User: The site on this DUF3223 domain-containing protein is a patch of strands and loops where greasy and aromatic side chains lie among glycines and a few charges. How can a helical minibinder cover the nonpolar parts without cutting polar groups off from water?

Target: MTSRLLLALREVVTMSYSLGGLAFATKQKVANHASAVLNRAGLGEVLRGSDESFARDLLAHHPEADRKHGAGIFWITVALIPEWGTRNFLVFREDGSIDNWSIKKCINNLRPEGH

Starting binder: MSLEKLKEILKEVAKEVAKEMGEIDEDAIQDALFSMADAILFVLRKGGGKADLEPTVRAYAYGILRIKYGLSEEQAEELIKKIMESLSRKLQEQ

The predicted pose of the binder on its target:
């Protein structure tokens, strides 16, 4: 009885996702944070501090992250993305090329912390 | 407006801005403008004006000019200002 209650309480308190030094209990909470970062940044502003760290870490979970990193991420801004008509992160690579990455694919590919 | 017509306008913008800025390479300005042509067209097709275009142009051009072409912060900001002045005028003439 007591052990089952403690086990249930431990499961409720578990933070499953860690991104940019922030902890999240669910993928929906990660998505909510990404939306907040996108909305508080001015269009064209370079992300700094914890917002930069969060975005870099989130984008690293894209299913094709190795290919999409290419020469490496130099910095990240927020822009309107023509293909989707929405705000998203705009990635500037070390070689000057630019790209946008599906946040939805990144979030869907997150795995709970097992370590 | 078609993408081809927009690109013709962007070539004219690059030429004009390069002349005003002197030592800035026209091809670099054109490359930056062509990288954002689809984004500009998207804004225009949604009925956007100068105030809606500037954040999008800045979002694309600043990074290309600074990272790919090595311009200083001050040079990139001045170029973006000149690009917006030229682009806005040419779009009104359409």

Expert: That depends on the shape and polarity of each side chain facing the patch. Every structure and binding effect here is a computed, presumably reasonable guess, not a measurement. Each trial is compared with the template, the best design so far.

User: What happens with Y62F, I67K and K68L in helix 3?

Expert: Predicted affinity is lower. In the template, binder Tyr62 rests against target Trp75, Ile67 nestles among target Phe74, Trp75, Phe92 and Gly96, and Lys68 grazes target Asp95 and Gly96. The variant cannot be placed reliably, so its contacts are unknown. A charged lysine among aromatic rings is a plausible cost, though no swap is isolated.

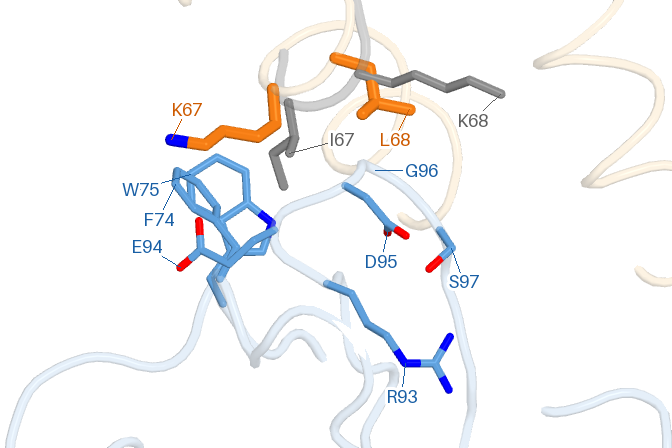
I67K and K68L, overlaid on the template's pose near target Phe74, Trp75 and Asp95, with old side chains gray, new ones orange and target residues blue. Dashes in these pictures mark polar contacts in a single prediction; the text follows the consensus of the predictions, so the two can differ.

User: And F42L, Y60F and I67V?

Expert: These swaps are predicted to diminish binding. Binder Phe42, in helix 2, lies against target Pro82 and Gly85, while Tyr60, in helix 3, meets target Leu90 and Ile98. Each swap removes something: a ring at 42, a hydroxyl at 60, a carbon at 67. The fit may loosen, but there is no dependable pose to confirm it.

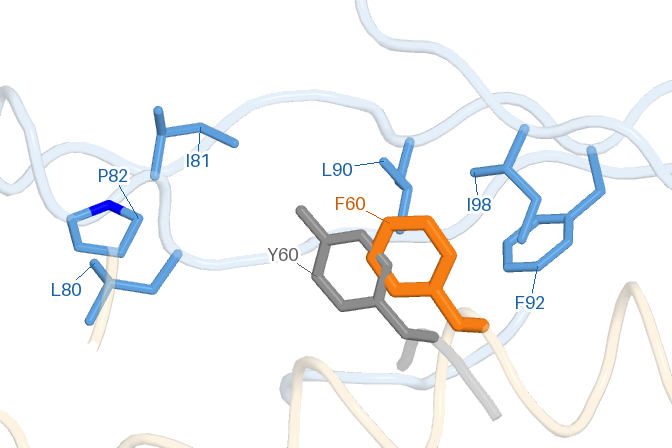
Y60F beside target Leu80, Leu90 and Ile98.

User: What about Y60I, I64Y and K68N?

Expert: The variant has lower predicted affinity. Binder Tyr60 and Ile64 both touch target Ile98, and the swaps move the aromatic ring one helical turn along. The new placement is uncertain, but the location of bulk may matter more than its total amount. Losing the charge at 68 could also contribute.

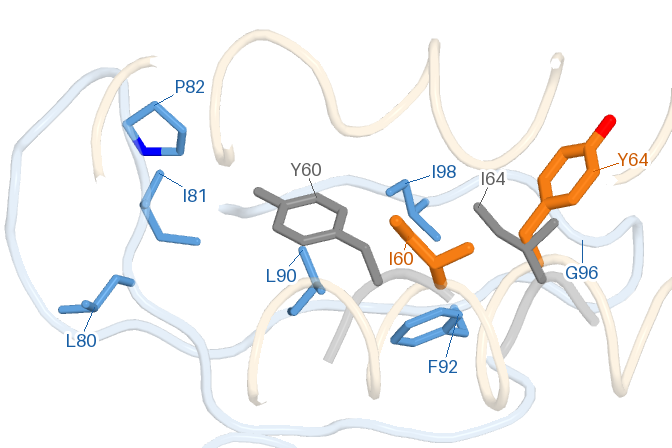
Y60I and I64Y, overlaid on the template's pose near target Leu90, Phe92 and Ile98.

User: What do D25S and G70K do?

Expert: They are predicted to boost binding, and both enter the template. These binder loop positions make no lasting contact with the target before or after, so contacts do not explain the gain. The binder becomes less negative and loses a flexible glycine, either of which might act indirectly.

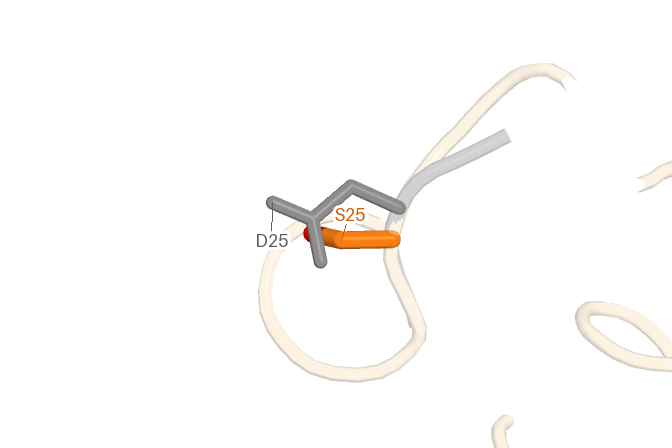
D25S, with no target residue close enough to be drawn.

User: How do F42M, G63E and I64V fare?

Expert: Predicted affinity is much lower. In this template, binder Phe42 covers target Leu80, Pro82 and Gly85. Binder Gly63 just reaches target Trp75 and Phe92, and Ile64 brushes target Phe92, Gly96 and Ile98. No reliable pose emerges. Glycine lets a helix approach closely, so glutamate may force both bulk and charge toward the target's rings.

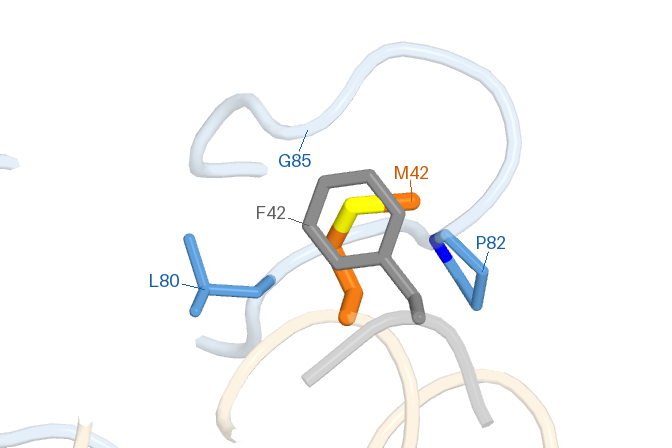
F42M beside target Leu80, Pro82 and Gly85.

User: Suppose the swaps are F42Q, A59Q and I67A.

Expert: That combination is predicted to diminish binding. Binder Ala59, in helix 3, sits against target Ala79, where a long polar glutamine may fit poorly. The other swaps remove the ring over target Pro82 and most of the side chain in the target's aromatic cluster. Reduced nonpolar contact is a reasonable inference, although the bound arrangement is unresolved.

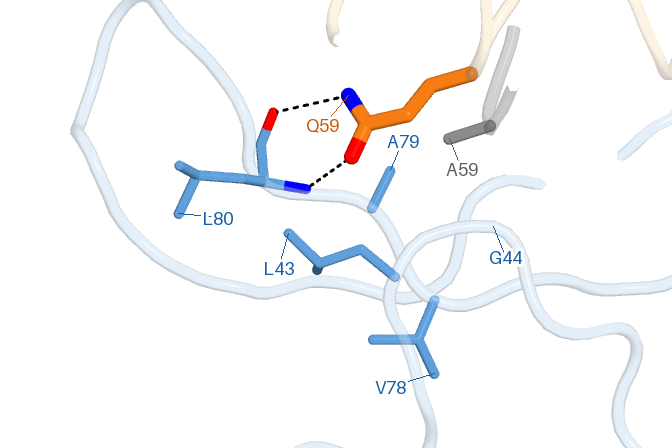
A59Q near target Leu43, Ala79 and Leu80.

User: And F42H with R66L?

Expert: Affinity is predicted to be lower. Histidine keeps a ring at binder position 42, but a smaller, more polar one. Binder Arg66 lies against target Trp75, and leucine cannot offer the attraction that a cation has for an aromatic face. Either loss could matter, and the variant has no trustworthy pose to tell them apart.

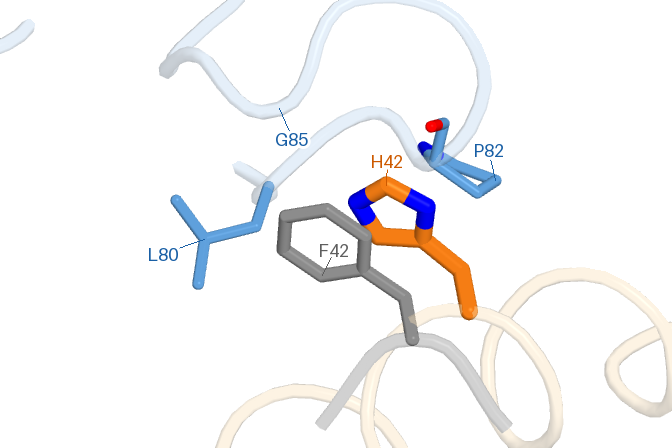
F42H beside target Leu80, Pro82 and Gly85.

User: What comes of D38F, A39M and P55A?

Expert: The trio is predicted to diminish binding. Binder Asp38 and Ala39, in helix 2, both meet target Pro82, while Pro55, in helix 3, touches target Leu43. The new contacts cannot be read with confidence. Larger side chains might crowd target Pro82, and replacing the binder's proline might alter the local helix shape.

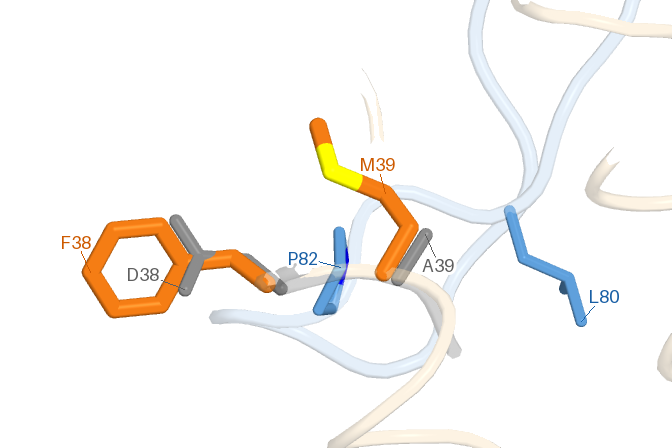
A39M and D38F near target Leu80 and Pro82.

User: What about I80M and S88W in helix 4?

Expert: Predicted affinity is essentially unchanged, so the template stays. Neither binder position holds a steady contact with the target, with old or new side chains. Elsewhere, binder Asp38 loses its contact with target Pro82, which suggests that this contact is not essential.

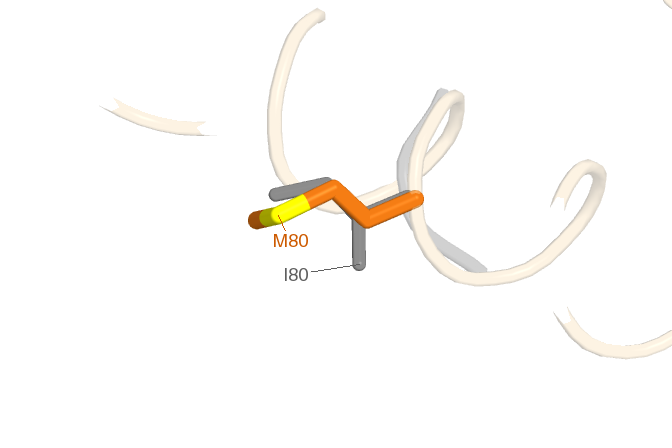
I80M, with no target residue close enough to be drawn.

User: How about A39Q, A59G and G63N?

Expert: This trial gives lower predicted affinity. All three binder residues are small and face the target: Ala39 at its Pro82, Ala59 at its Ala79, and Gly63 lightly at its Trp75 and Phe92. The variant's position is uncertain. The new amides may lack room or hydrogen-bond partners, while glycine at 59 removes a methyl group and tends to destabilize helices.

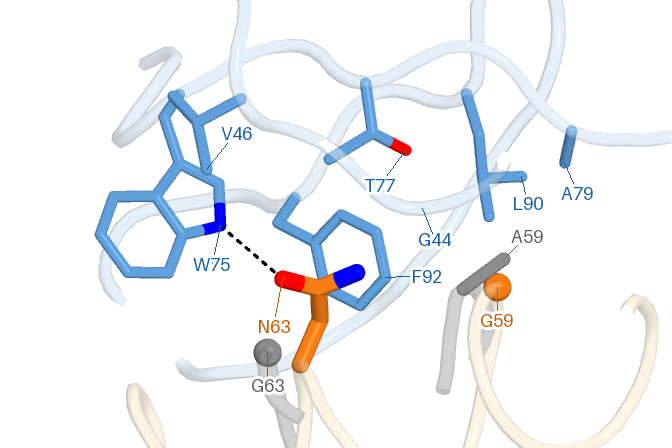
A59G and G63N near target Trp75, Ala79 and Phe92.

User: What happens with F42Y, Y62W and I64L?

Expert: Together they are predicted to diminish binding sharply. The swaps add a hydroxyl to the ring facing target Pro82, enlarge the ring facing target Trp75, and shift a side-chain branch near target Ile98. These chemically mild changes may spoil the fit, but without a credible pose none can be singled out.

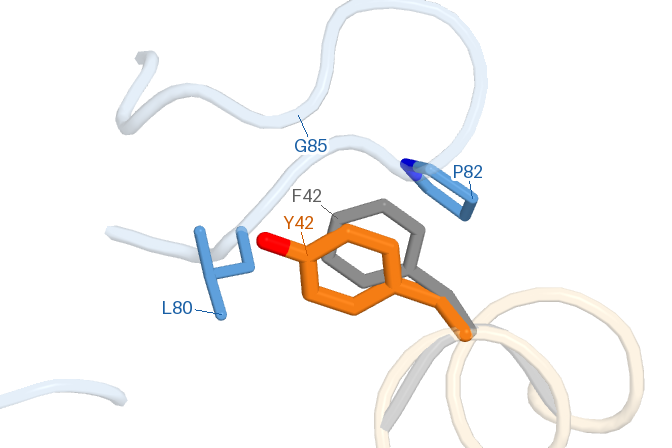
F42Y, overlaid on the template's pose beside target Leu80, Pro82 and Gly85.

User: And M36A, F42Y and Y62V?

Expert: Predicted affinity is much higher, and all three swaps join the template. Binder Tyr42 covers target Leu80, Pro82 and Gly85, just as phenylalanine does. Binder Val62 gives up the contact with target Trp75, and position 36 in helix 2 has no stable contact either way. The contacts therefore do not explain the gain. Since F42Y also appears in the previous trial, the accompanying swaps evidently matter.

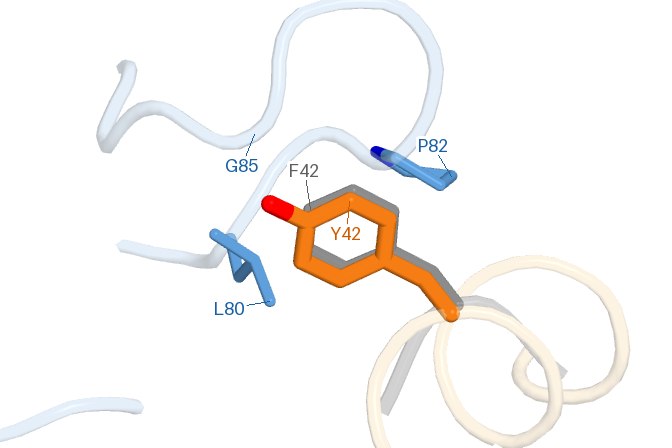
F42Y beside target Leu80, Pro82 and Gly85.

User: What do A39V, Y60T and I64V do?

Expert: They are predicted to diminish binding greatly. Binder Tyr60 now contacts target Ala79, Leu90 and Ile98 and forms a hydrogen bond to the backbone of target Leu80. Threonine is probably too short to do the same. All three new residues also branch near the backbone, which helices tend to disfavor. The variant has no dependable pose, so both reasons are inferences.

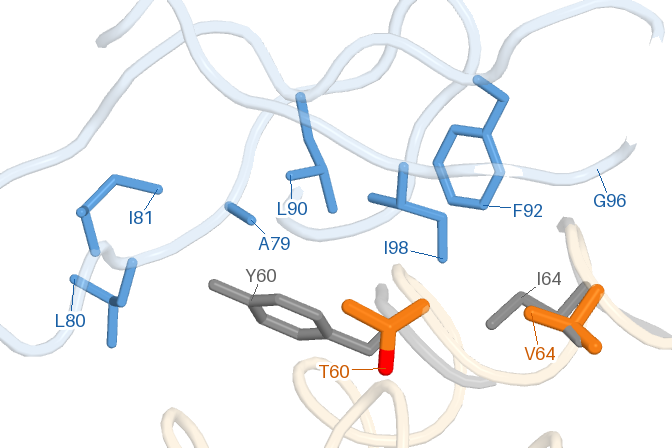
Y60T and I64V near target Leu80, Leu90 and Ile98.

User: How do D38F, A59F and I67L fare?

Expert: Predicted affinity is far lower. Bulky rings replace the short binder side chains next to target Pro82 and Ala79, and may hold the surfaces apart. Leucine at 67 is about as greasy as isoleucine but presents a different shape to the target's aromatic cluster. Where this variant would sit is unclear.

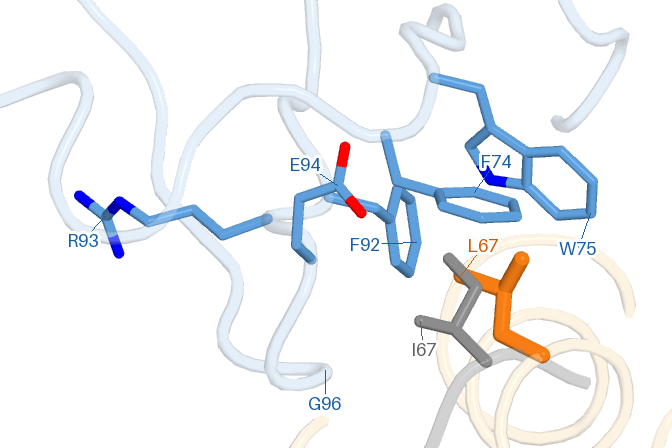
I67L, overlaid on the template's pose near target Phe74, Trp75 and Phe92.

User: What about G63L with I67W?

Expert: The pair is predicted to diminish binding steeply. Binder Gly63 and Ile67 lie a turn apart, both facing target Trp75 and Phe92. Enlarging both may overfill that space, and no convincing placement is found. Nonpolar character alone does not seem to be enough here.

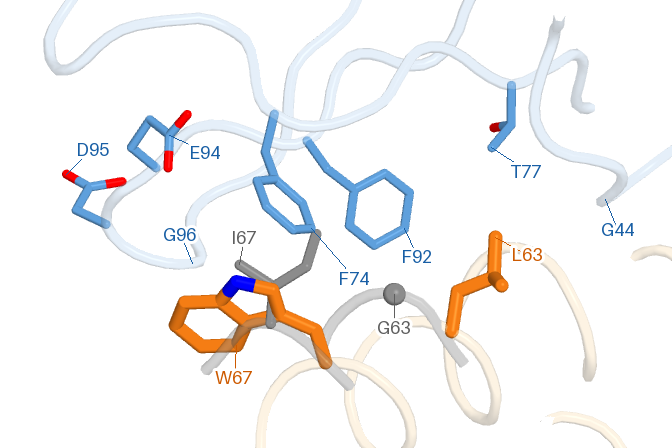
I67W and G63L near target Phe74, Thr77 and Phe92.

User: And K15R, V62Y and I80M?

Expert: Predicted affinity is higher, and this becomes the template. Binder Tyr62 regains the contact with target Trp75 that valine lacks, while binder positions 15, in helix 1, and 80 still make no steady contact. The restored meeting of aromatic rings is the likeliest explanation, though it is not isolated, and the earlier gain with Val62 suggests that the ring is dispensable.

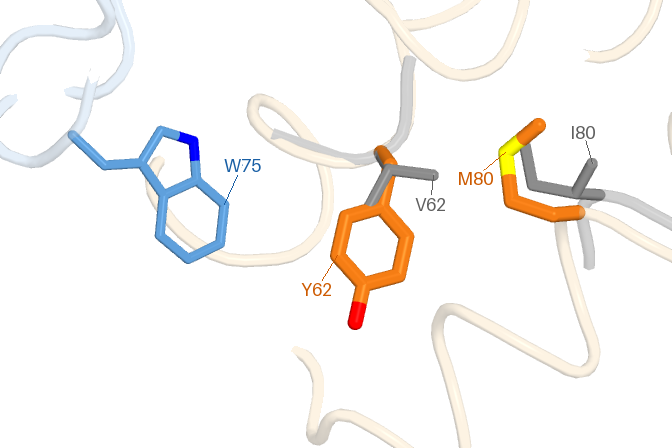
V62Y and I80M, with target Trp75.

User: Which design is best overall?

Expert: This latest template, whose predicted affinity is much higher than the starting binder's and whose interface is confidently modelled. It carries K15R, D25S, M36A, F42Y, G70K and I80M.

Final binder: MSLEKLKEILKEVAREVAKEMGEISEDAIQDALFSAADAILYVLRKGGGKADLEPTVRAYAYGILRIKYKLSEEQAEELMKKIMESLSRKLQEQ

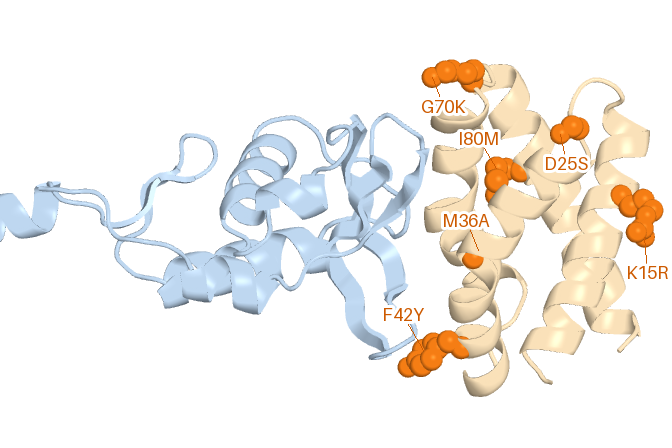
The whole final complex, with the target pale blue, the binder pale orange and side chains that differ from the start as orange spheres.

User: So what does this target want from a binder?

Expert: The predictions favor a closely fitted, mostly nonpolar face on helices 2 and 3. Binder Tyr42 covers target Leu80, Pro82 and Gly85. Binder Tyr60 lies against target Ala79, Leu90 and Ile98 and hydrogen-bonds to the target's Leu80 backbone. Binder Ile67 fits among target Phe74, Trp75 and Phe92, with binder Tyr62 and Arg66 also meeting that tryptophan.

Around these, the predictions favor compact binder residues: Asp38 and Ala39 at target Pro82, Pro55 at target Leu43, Ala59 at target Ala79, and Gly63 near the aromatic cluster. Positions away from the interface can matter too, for reasons the contacts do not reveal.

Because the swaps come in groups, rules for single positions are tentative. Still, the predictions favor avoiding added bulk at binder positions 38, 39, 59 and 63, histidine or nonaromatic side chains at 42, and replacements for Tyr60, Ile64 or Ile67, even chemically similar ones.